An arginine on a beta strand, lying beside a glutamate-rich helix, was the landmark of this site on an isomerase from Actinomycetes. The binder was a nanobody, numbered here sequentially along its chain. All structures and outcomes below were computed, and none was tested by experiment.

Target sequence: MFRVTIRGAFEELGKDEREALRTAVGSFQVGFTEAGTFTCDQSLSAFTFRCQVPAEEPDDGEHEATERAIAVLTAHGHPHRILRVGVTDMPDIKIRRKGKRG

Starting nanobody: QVQLQESGGGLVQAGGSLRLSCAASGRDSHFLNMGWFRQAPGKEREFVTAISSGGGTTNYADSVKGRFTISRDNAKNTAYLQMNSLKPEDTAVYYCAGGWNTNVRREEYYNYWGQGTQVTVSS

Computed backbone of the complex, before any changes:
Amino acid sequence: MFRVTIRGAFEELGKDEREALRTAVGSFQVGFTEAGTFTCDQSLSAFTFRCQVPAEEPDDGEHEATERAIAVLTAHGHPHRILRVGVTDMPDIKIRRKGKRG
Amino acid sequence: QVQLQESGGGLVQAGGSLRLSCAASGRDSHFLNMGWFRQAPGKEREFVTAISSGGGTTNYADSVKGRFTISRDNAKNTAYLQMNSLKPEDTAVYYCAGGWNTNVRREEYYNYWGQGTQVTVSS
Repeated sequence: MFRVTIRGAFEELGKDEREALRTAVGSFQVGFTEAGTFTCDQSLSAFTFRCQVPAEEPDDGEHEATERAIAVLTAHGHPHRILRVGVTDMPDIKIRRKGKRG
Repeated sequence: QVQLQESGGGLVQAGGSLRLSCAASGRDSHFLNMGWFRQAPGKEREFVTAISSGGGTTNYADSVKGRFTISRDNAKNTAYLQMNSLKPEDTAVYYCAGGWNTNVRREEYYNYWGQGTQVTVSS
């Protein structure tokens, strides 16, 4: 299993998109999930996206995890530019969920 | 801490071949796309080619199609540019670039750059 962290910037968000993202930021979700979670400042200029990617093949590595996480980010449909991607290989580690609501 | 290092540049006669390499290293250096740009004296830097991390998607500038081939070895985190049938107008500094954005033809879609390697094609 991989944890992927994507740092990026939102580009040209519409009014409805901006409002929806502000609501999601207020929910204070910060964990690594398969659907991914956003954290960002109130200006919605920069974000961190945290995604959990299962290893699908024994030879899957950081390149495959990167591709899959970026596909998950892109599926959210918010225009963006990626600035950095970090990958951590997490073999069978139980991860306690935190920060559901602040 | 991410570094891209080009090698394989040099002087070659027209019609000859060169192979450039670009090794990516450092933490978080597993790019979605790796590409090559070039800058001739007095000109703007221009796109040459790019390849996806899976190797299945390649993109070439029209001026190099059929002569240049990009490839990638993810185990070595290295991209290669095979340049055949070289012409004097291919003379330039060649820059390797890496990034995570799907648009590959413009410089602003790449996050890290090498220092460049000189390719000189004599007539």

That arginine, target R84, formed a salt bridge with binder D28 in CDR1. In CDR3, binder W100 lay across the helix and strand, against target I70 and I82 through V85, while binder N101 and N111 hydrogen-bonded to the strand's backbone. Along the helix, binder H30 met target E62 and H63, and binder L32, S53 and G54 met target E67. Each step mutated the best design so far, the incumbent.

The first step evaluated Y109Q/N111Y in CDR3, and predicted binding was about as strong as the incumbent's. Binder Y109 had rested against target R81, which glutamine hardly reached. At 111, tyrosine gave up the hydrogen bonds to the target's I82 and L83 backbone, but leaned on both residues and on R81, to which it also hydrogen-bonded. Gains and losses may have cancelled, and the starting design stayed.

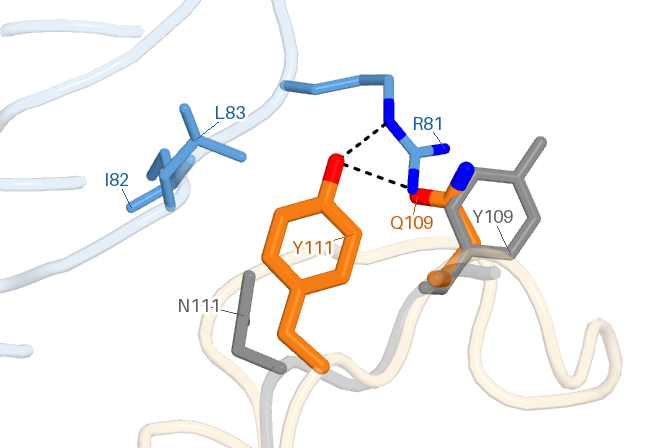
Y109Q/N111Y beside target R81, I82 and L83, with old side chains gray, new ones orange and target residues blue. Here and below, any dashes link polar atoms that lie close in one sampled model; the text goes by what most predictions agree on, which may be fewer bonds.

D28S/W100L greatly weakened predicted binding, and the variant could not be placed reliably on the target. Serine lacks the charge that binder D28 offered target R84, and leucine is much smaller than the tryptophan that spanned helix and strand. Losing that broad hydrophobic cover was a plausible cause, although the two mutations were not separated.

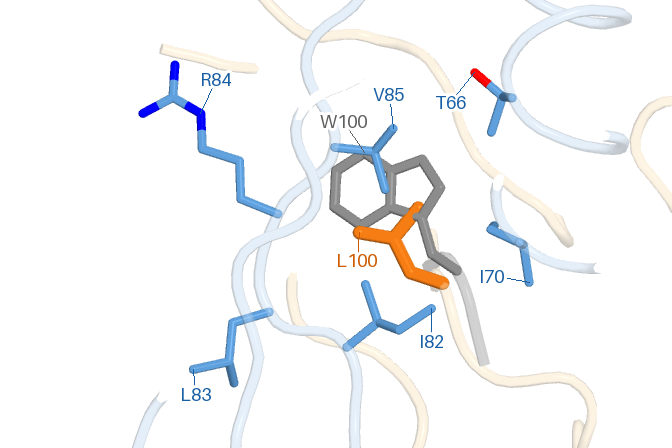
W100L overlaid on the incumbent's pose, with target I70 and I82 through V85.

Following N103P/R106P, the nanobody was expected to bind far less tightly, and its position became uncertain. Neither original CDR3 residue had touched the target consistently, so contacts did not explain this. Proline restricts the backbone, and one or both substitutions may have distorted the loop.

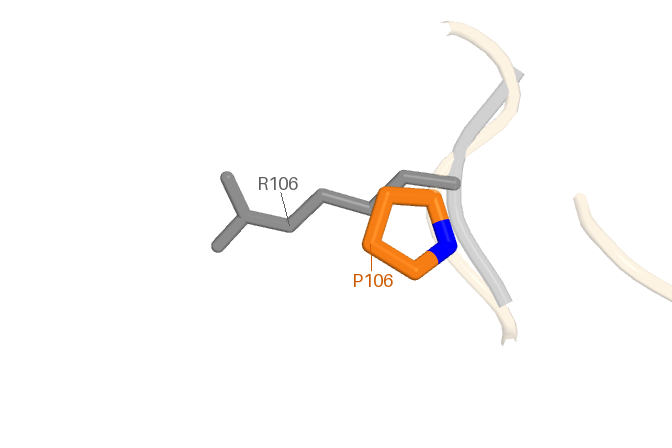
R106P overlaid on the incumbent's pose, with no target residue near enough to draw.

Modelled binding after N101I/Y109R was far worse than the incumbent's, with no dependable binding geometry. Binder N101 had hydrogen-bonded to the backbone of target I82, which an isoleucine side chain cannot do. Arginine at 109 would also bring a positive charge toward target R81, where tyrosine had packed. Either could have hurt.

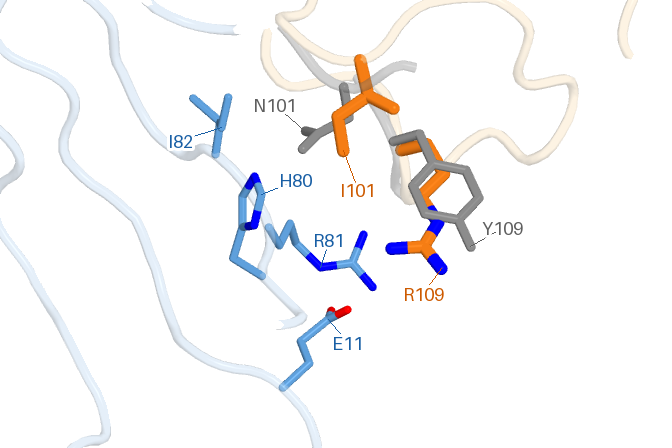
N101I/Y109R overlaid on the incumbent's pose, near target H80, R81 and I82.

As for D28W/N101Y, the prediction was much looser binding and no clear placement. Two small polar residues became bulky aromatics, one at the salt bridge with target R84 and one at the hydrogen bond to I82. Lost polar contacts or crowding against the strand might have been responsible.

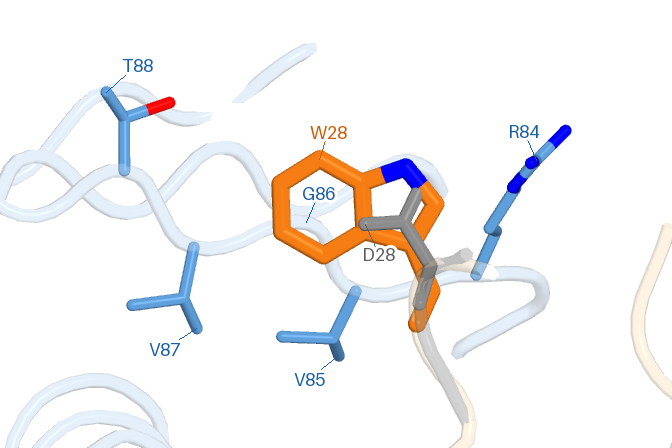
D28W overlaid on the incumbent's pose, alongside target R84 through T88.

The next step evaluated G54P/N111R, which was predicted to bind far more weakly and found no trustworthy pose. Binder G54 in CDR2 had made a backbone hydrogen bond to target E67, and proline has no amide hydrogen to donate. Arginine replaced the short N111 with a long cation near a strand already carrying two arginines. Both were chemically plausible liabilities.

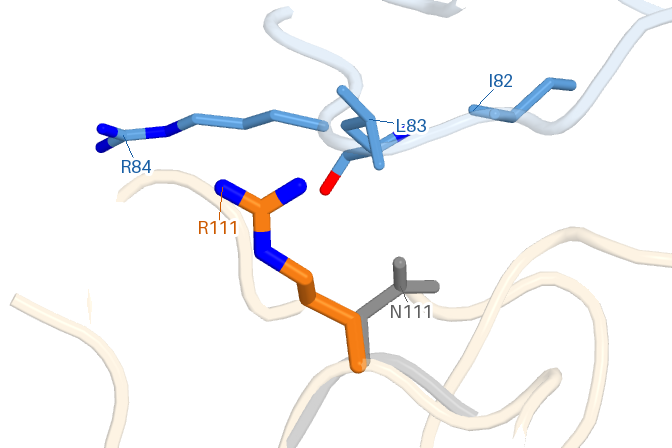
N111R overlaid on the incumbent's pose, beside target I82, L83 and R84.

R27P/F31M in CDR1 sharply reduced predicted binding and left the complex ill defined. Binder R27 had only grazed target R84, and binder F31 had only grazed target H63. Such faint contacts explained little. These residues may instead have supported the loop presenting D28, H30 and L32.

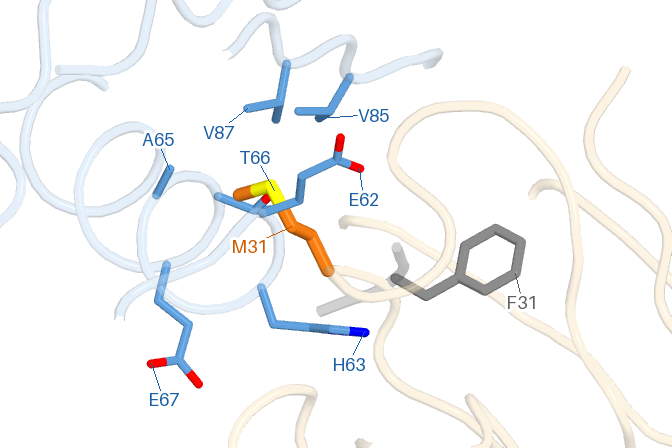
F31M overlaid on the incumbent's pose, near target E62, H63, T66 and E67.

Following G54K/G55R, the nanobody was expected to bind more tightly. Binder K54 retained the backbone hydrogen bond to target E67 and added packing against it, while R55 came just within reach of the same glutamate. Elsewhere, binder framework residue N77 gained a hydrogen bond to target H63, and binder H30 lost its hydrogen bonds to E62 and H63. Positive charge probably suited the acidic helix, although no new salt bridge appeared. This variant became the incumbent.

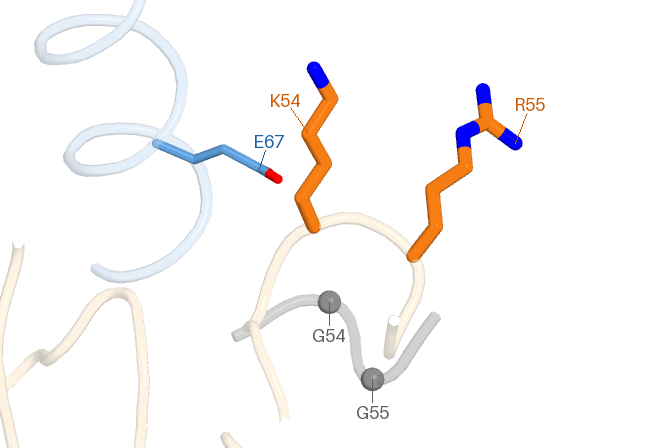
G54K/G55R beside target E67.

Computed binding after N103P/V104I was better than the incumbent's, and both mutations were carried forward. Neither CDR3 position made a lasting target contact before or after, so any benefit was presumably indirect, perhaps through loop shape. N103P had also been in the poor N103P/R106P pair. That cast suspicion on R106P, though the CDR2 background had changed in between.

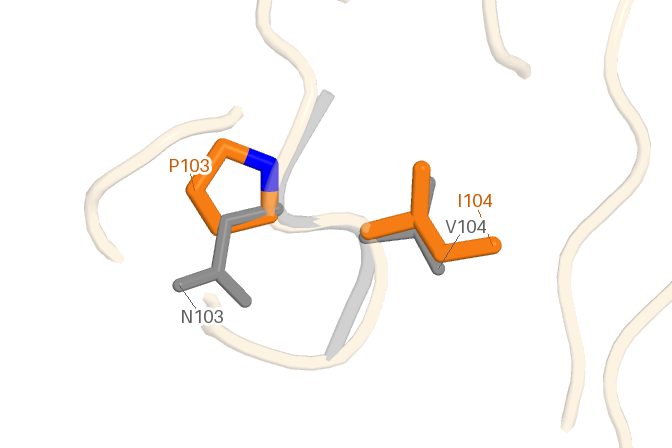
N103P/V104I, with no target residue close enough to show.

With D28L/S53Q, predicted binding was far looser, and no reliable arrangement emerged. Leucine could not reproduce binder D28's salt bridge with target R84. Binder S53 had hydrogen-bonded to target E67, and glutamine, though also polar, may have been too long for that position. The loss could not be assigned to either alone.

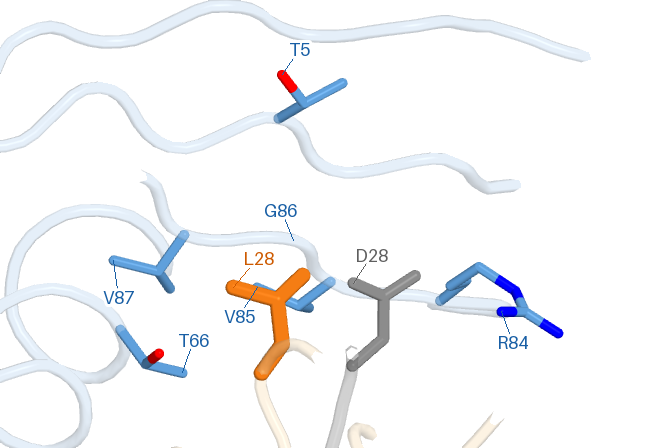
D28L overlaid on the incumbent's pose, near target R84 through V87.

Another step evaluated W100F/N101I, for which modelled binding was far weaker and the pose uncertain. Phenylalanine kept an aromatic ring but offered less surface than binder W100 to target I70 and the strand. Isoleucine again removed the amide of N101, which had packed against target R81 and I82 and hydrogen-bonded to the latter. Since N101I had already been in one poor pair, this was weak evidence against phenylalanine itself.

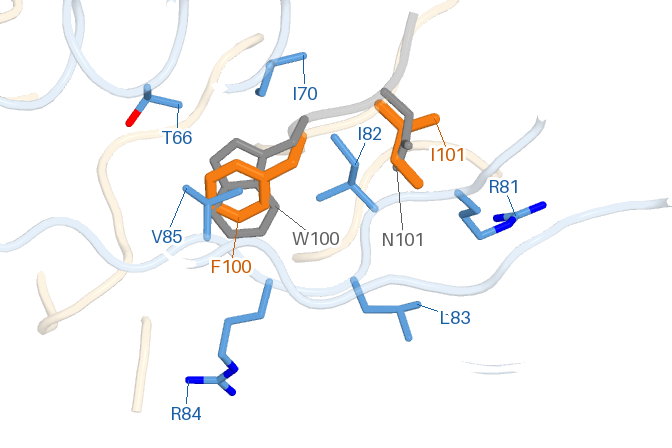
W100F/N101I overlaid on the incumbent's pose, with target I70 and R81 through V85.

D28Y/H30K left predicted binding about unchanged, so the incumbent stayed. Binder Y28 still lay against target R84 and G86, but lost the salt bridge and the contact with V85. Binder K30 kept histidine's packing on target E62 and H63, reached V87 and formed a salt bridge with E62. One ion pair may have compensated for the other. Aspartate at 28 was evidently replaceable in this context, so its loss alone was an incomplete explanation for the earlier setbacks.

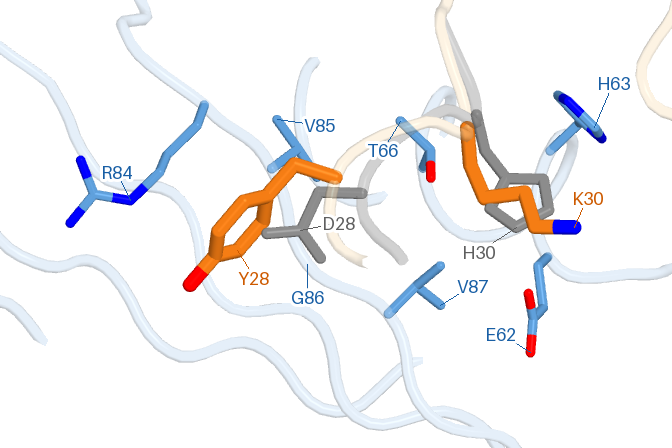
D28Y/H30K with target E62, H63 and R84 through V87.

Following F31W/N101D, the nanobody was expected to bind much less tightly, and it had no well-defined position. Tryptophan enlarged binder residue 31, which had only brushed target H63, and might have disturbed CDR1. Aspartate resembles asparagine in shape but lacks the side-chain donor that could serve the backbone of target I82.

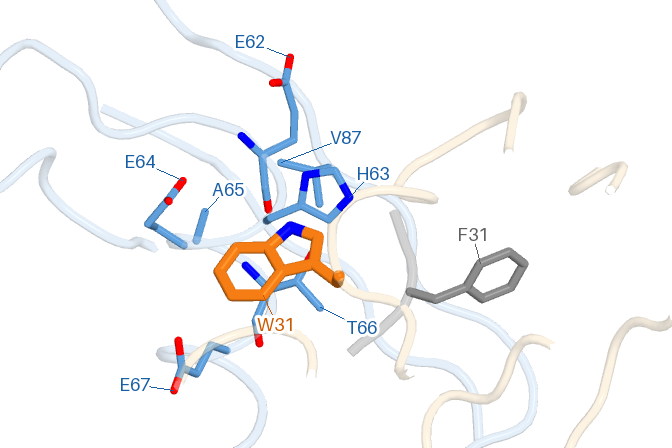
F31W overlaid on the incumbent's pose, near target E62 through E67.

Predicted binding after K54R/N101D was far worse than the incumbent's, although this variant did adopt a definite pose. Binder R54 made only glancing contact with target E67, where lysine had packed. Binder D101 kept a hydrogen bond to the I82 backbone and gained a salt bridge with target R81, but no longer packed against I82. The lost packing, or the cost of shielding a charge from water, may have outweighed the ion pair. An attractive new contact did not guarantee a better design.

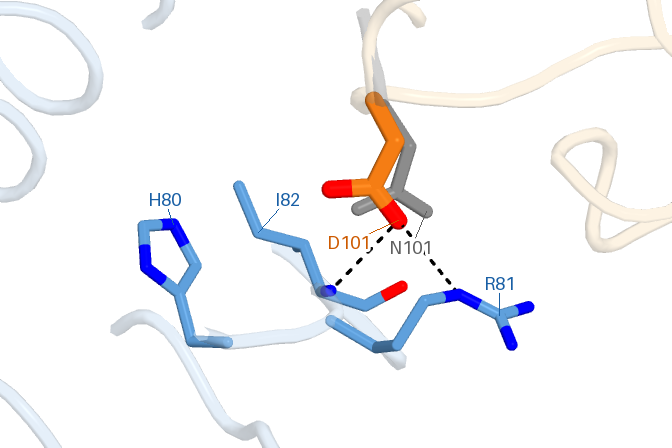
N101D beside target H80, R81 and I82.

Turning to N101D/Y112L, computed binding was much looser, without a dependable pose. Binder Y112, at the end of CDR3, had scarcely touched target R84, so any effect of leucine was probably on loop support. N101D had now fared badly with three different partners, making it the likely common cause, though it was never tried alone.

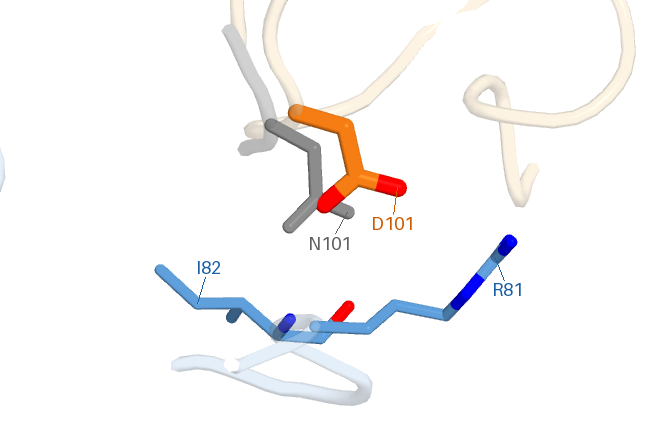
N101D overlaid on the incumbent's pose, beside target R81 and I82.

The following step evaluated H30N/N111G, which was predicted to bind far more weakly and could not be positioned with confidence. Asparagine offered less surface than binder H30 to target E62 and H63. Glycine removed the side chain of binder N111, which had hydrogen-bonded to the I82 backbone, and added flexibility. The larger K30 and Y111 had been tolerated in other pairs, suggesting that these positions needed enough side chain to reach the target.

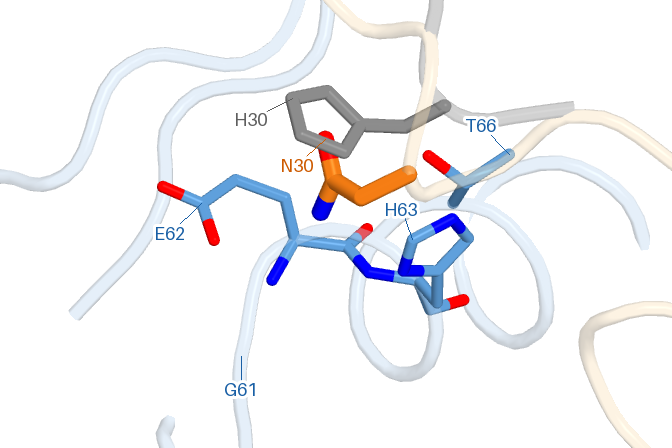
H30N overlaid on the incumbent's pose, near target E62, H63 and T66.

S53G/K54G improved predicted binding and gave a new incumbent. Binder residue 53 lost its hydrogen bond to target E67 and now touched it only lightly. Residue 54, glycine once more, traded lysine's packing for a backbone hydrogen bond to E67. A more flexible turn may have presented its backbone better. Lysine was thus dispensable here, hinting that the retained R55 contributed to the earlier gain.

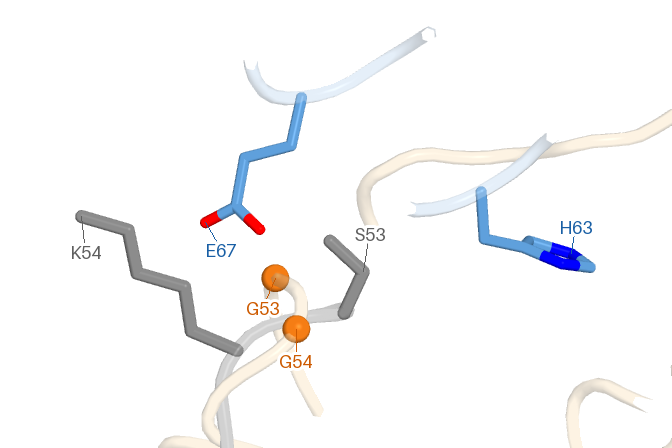
S53G/K54G beside target H63 and E67.

That design was the best overall, differing from the start by S53G/G55R/N103P/V104I. It was predicted to bind far better than the starting nanobody, with a confidently modelled interface.

Final nanobody: QVQLQESGGGLVQAGGSLRLSCAASGRDSHFLNMGWFRQAPGKEREFVTAISGGRGTTNYADSVKGRFTISRDNAKNTAYLQMNSLKPEDTAVYYCAGGWNTPIRREEYYNYWGQGTQVTVSS

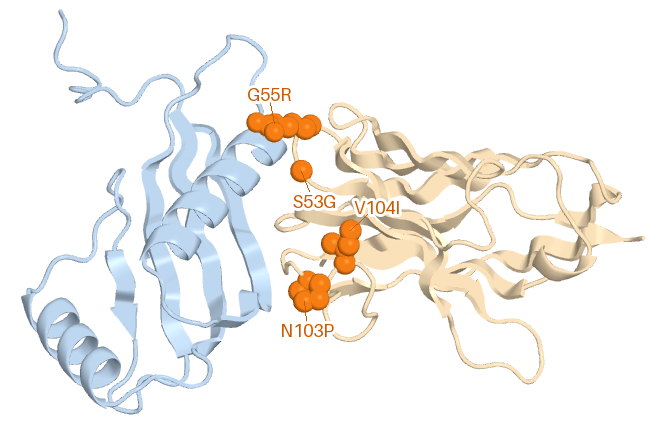
The final complex, with the target pale blue, the binder pale orange and side chains that differ from the start as orange spheres.

On the target's strand, the predictions favored a large aromatic at binder 100 to cover I70 and I82 through V85, and a neutral asparagine at 101 to bond with the I82 backbone. Binder N111 supplied further hydrogen bonds to that backbone, while E108 and Y109 engaged target R81. Binder D28 packed against target R84 through G86, though its salt bridge was absent from the final model.

On the helix, they favored histidine at binder 30, or lysine alongside Y28, against target E62 and H63. Binder L32 covered target E67 and I70, and framework residues N74 and N77 met H63. Near E67, the preferred turn had glycines at 53 and 54 followed by arginine, and the best CDR3 carried P103 and I104 away from the interface.

The predictions argued against replacing N101, shrinking W100, altering F31, placing arginine or glycine at 111, and introducing proline at 27, 54 or 106. All these warnings came from paired mutations, and the repeated evidence at N101 was the strongest.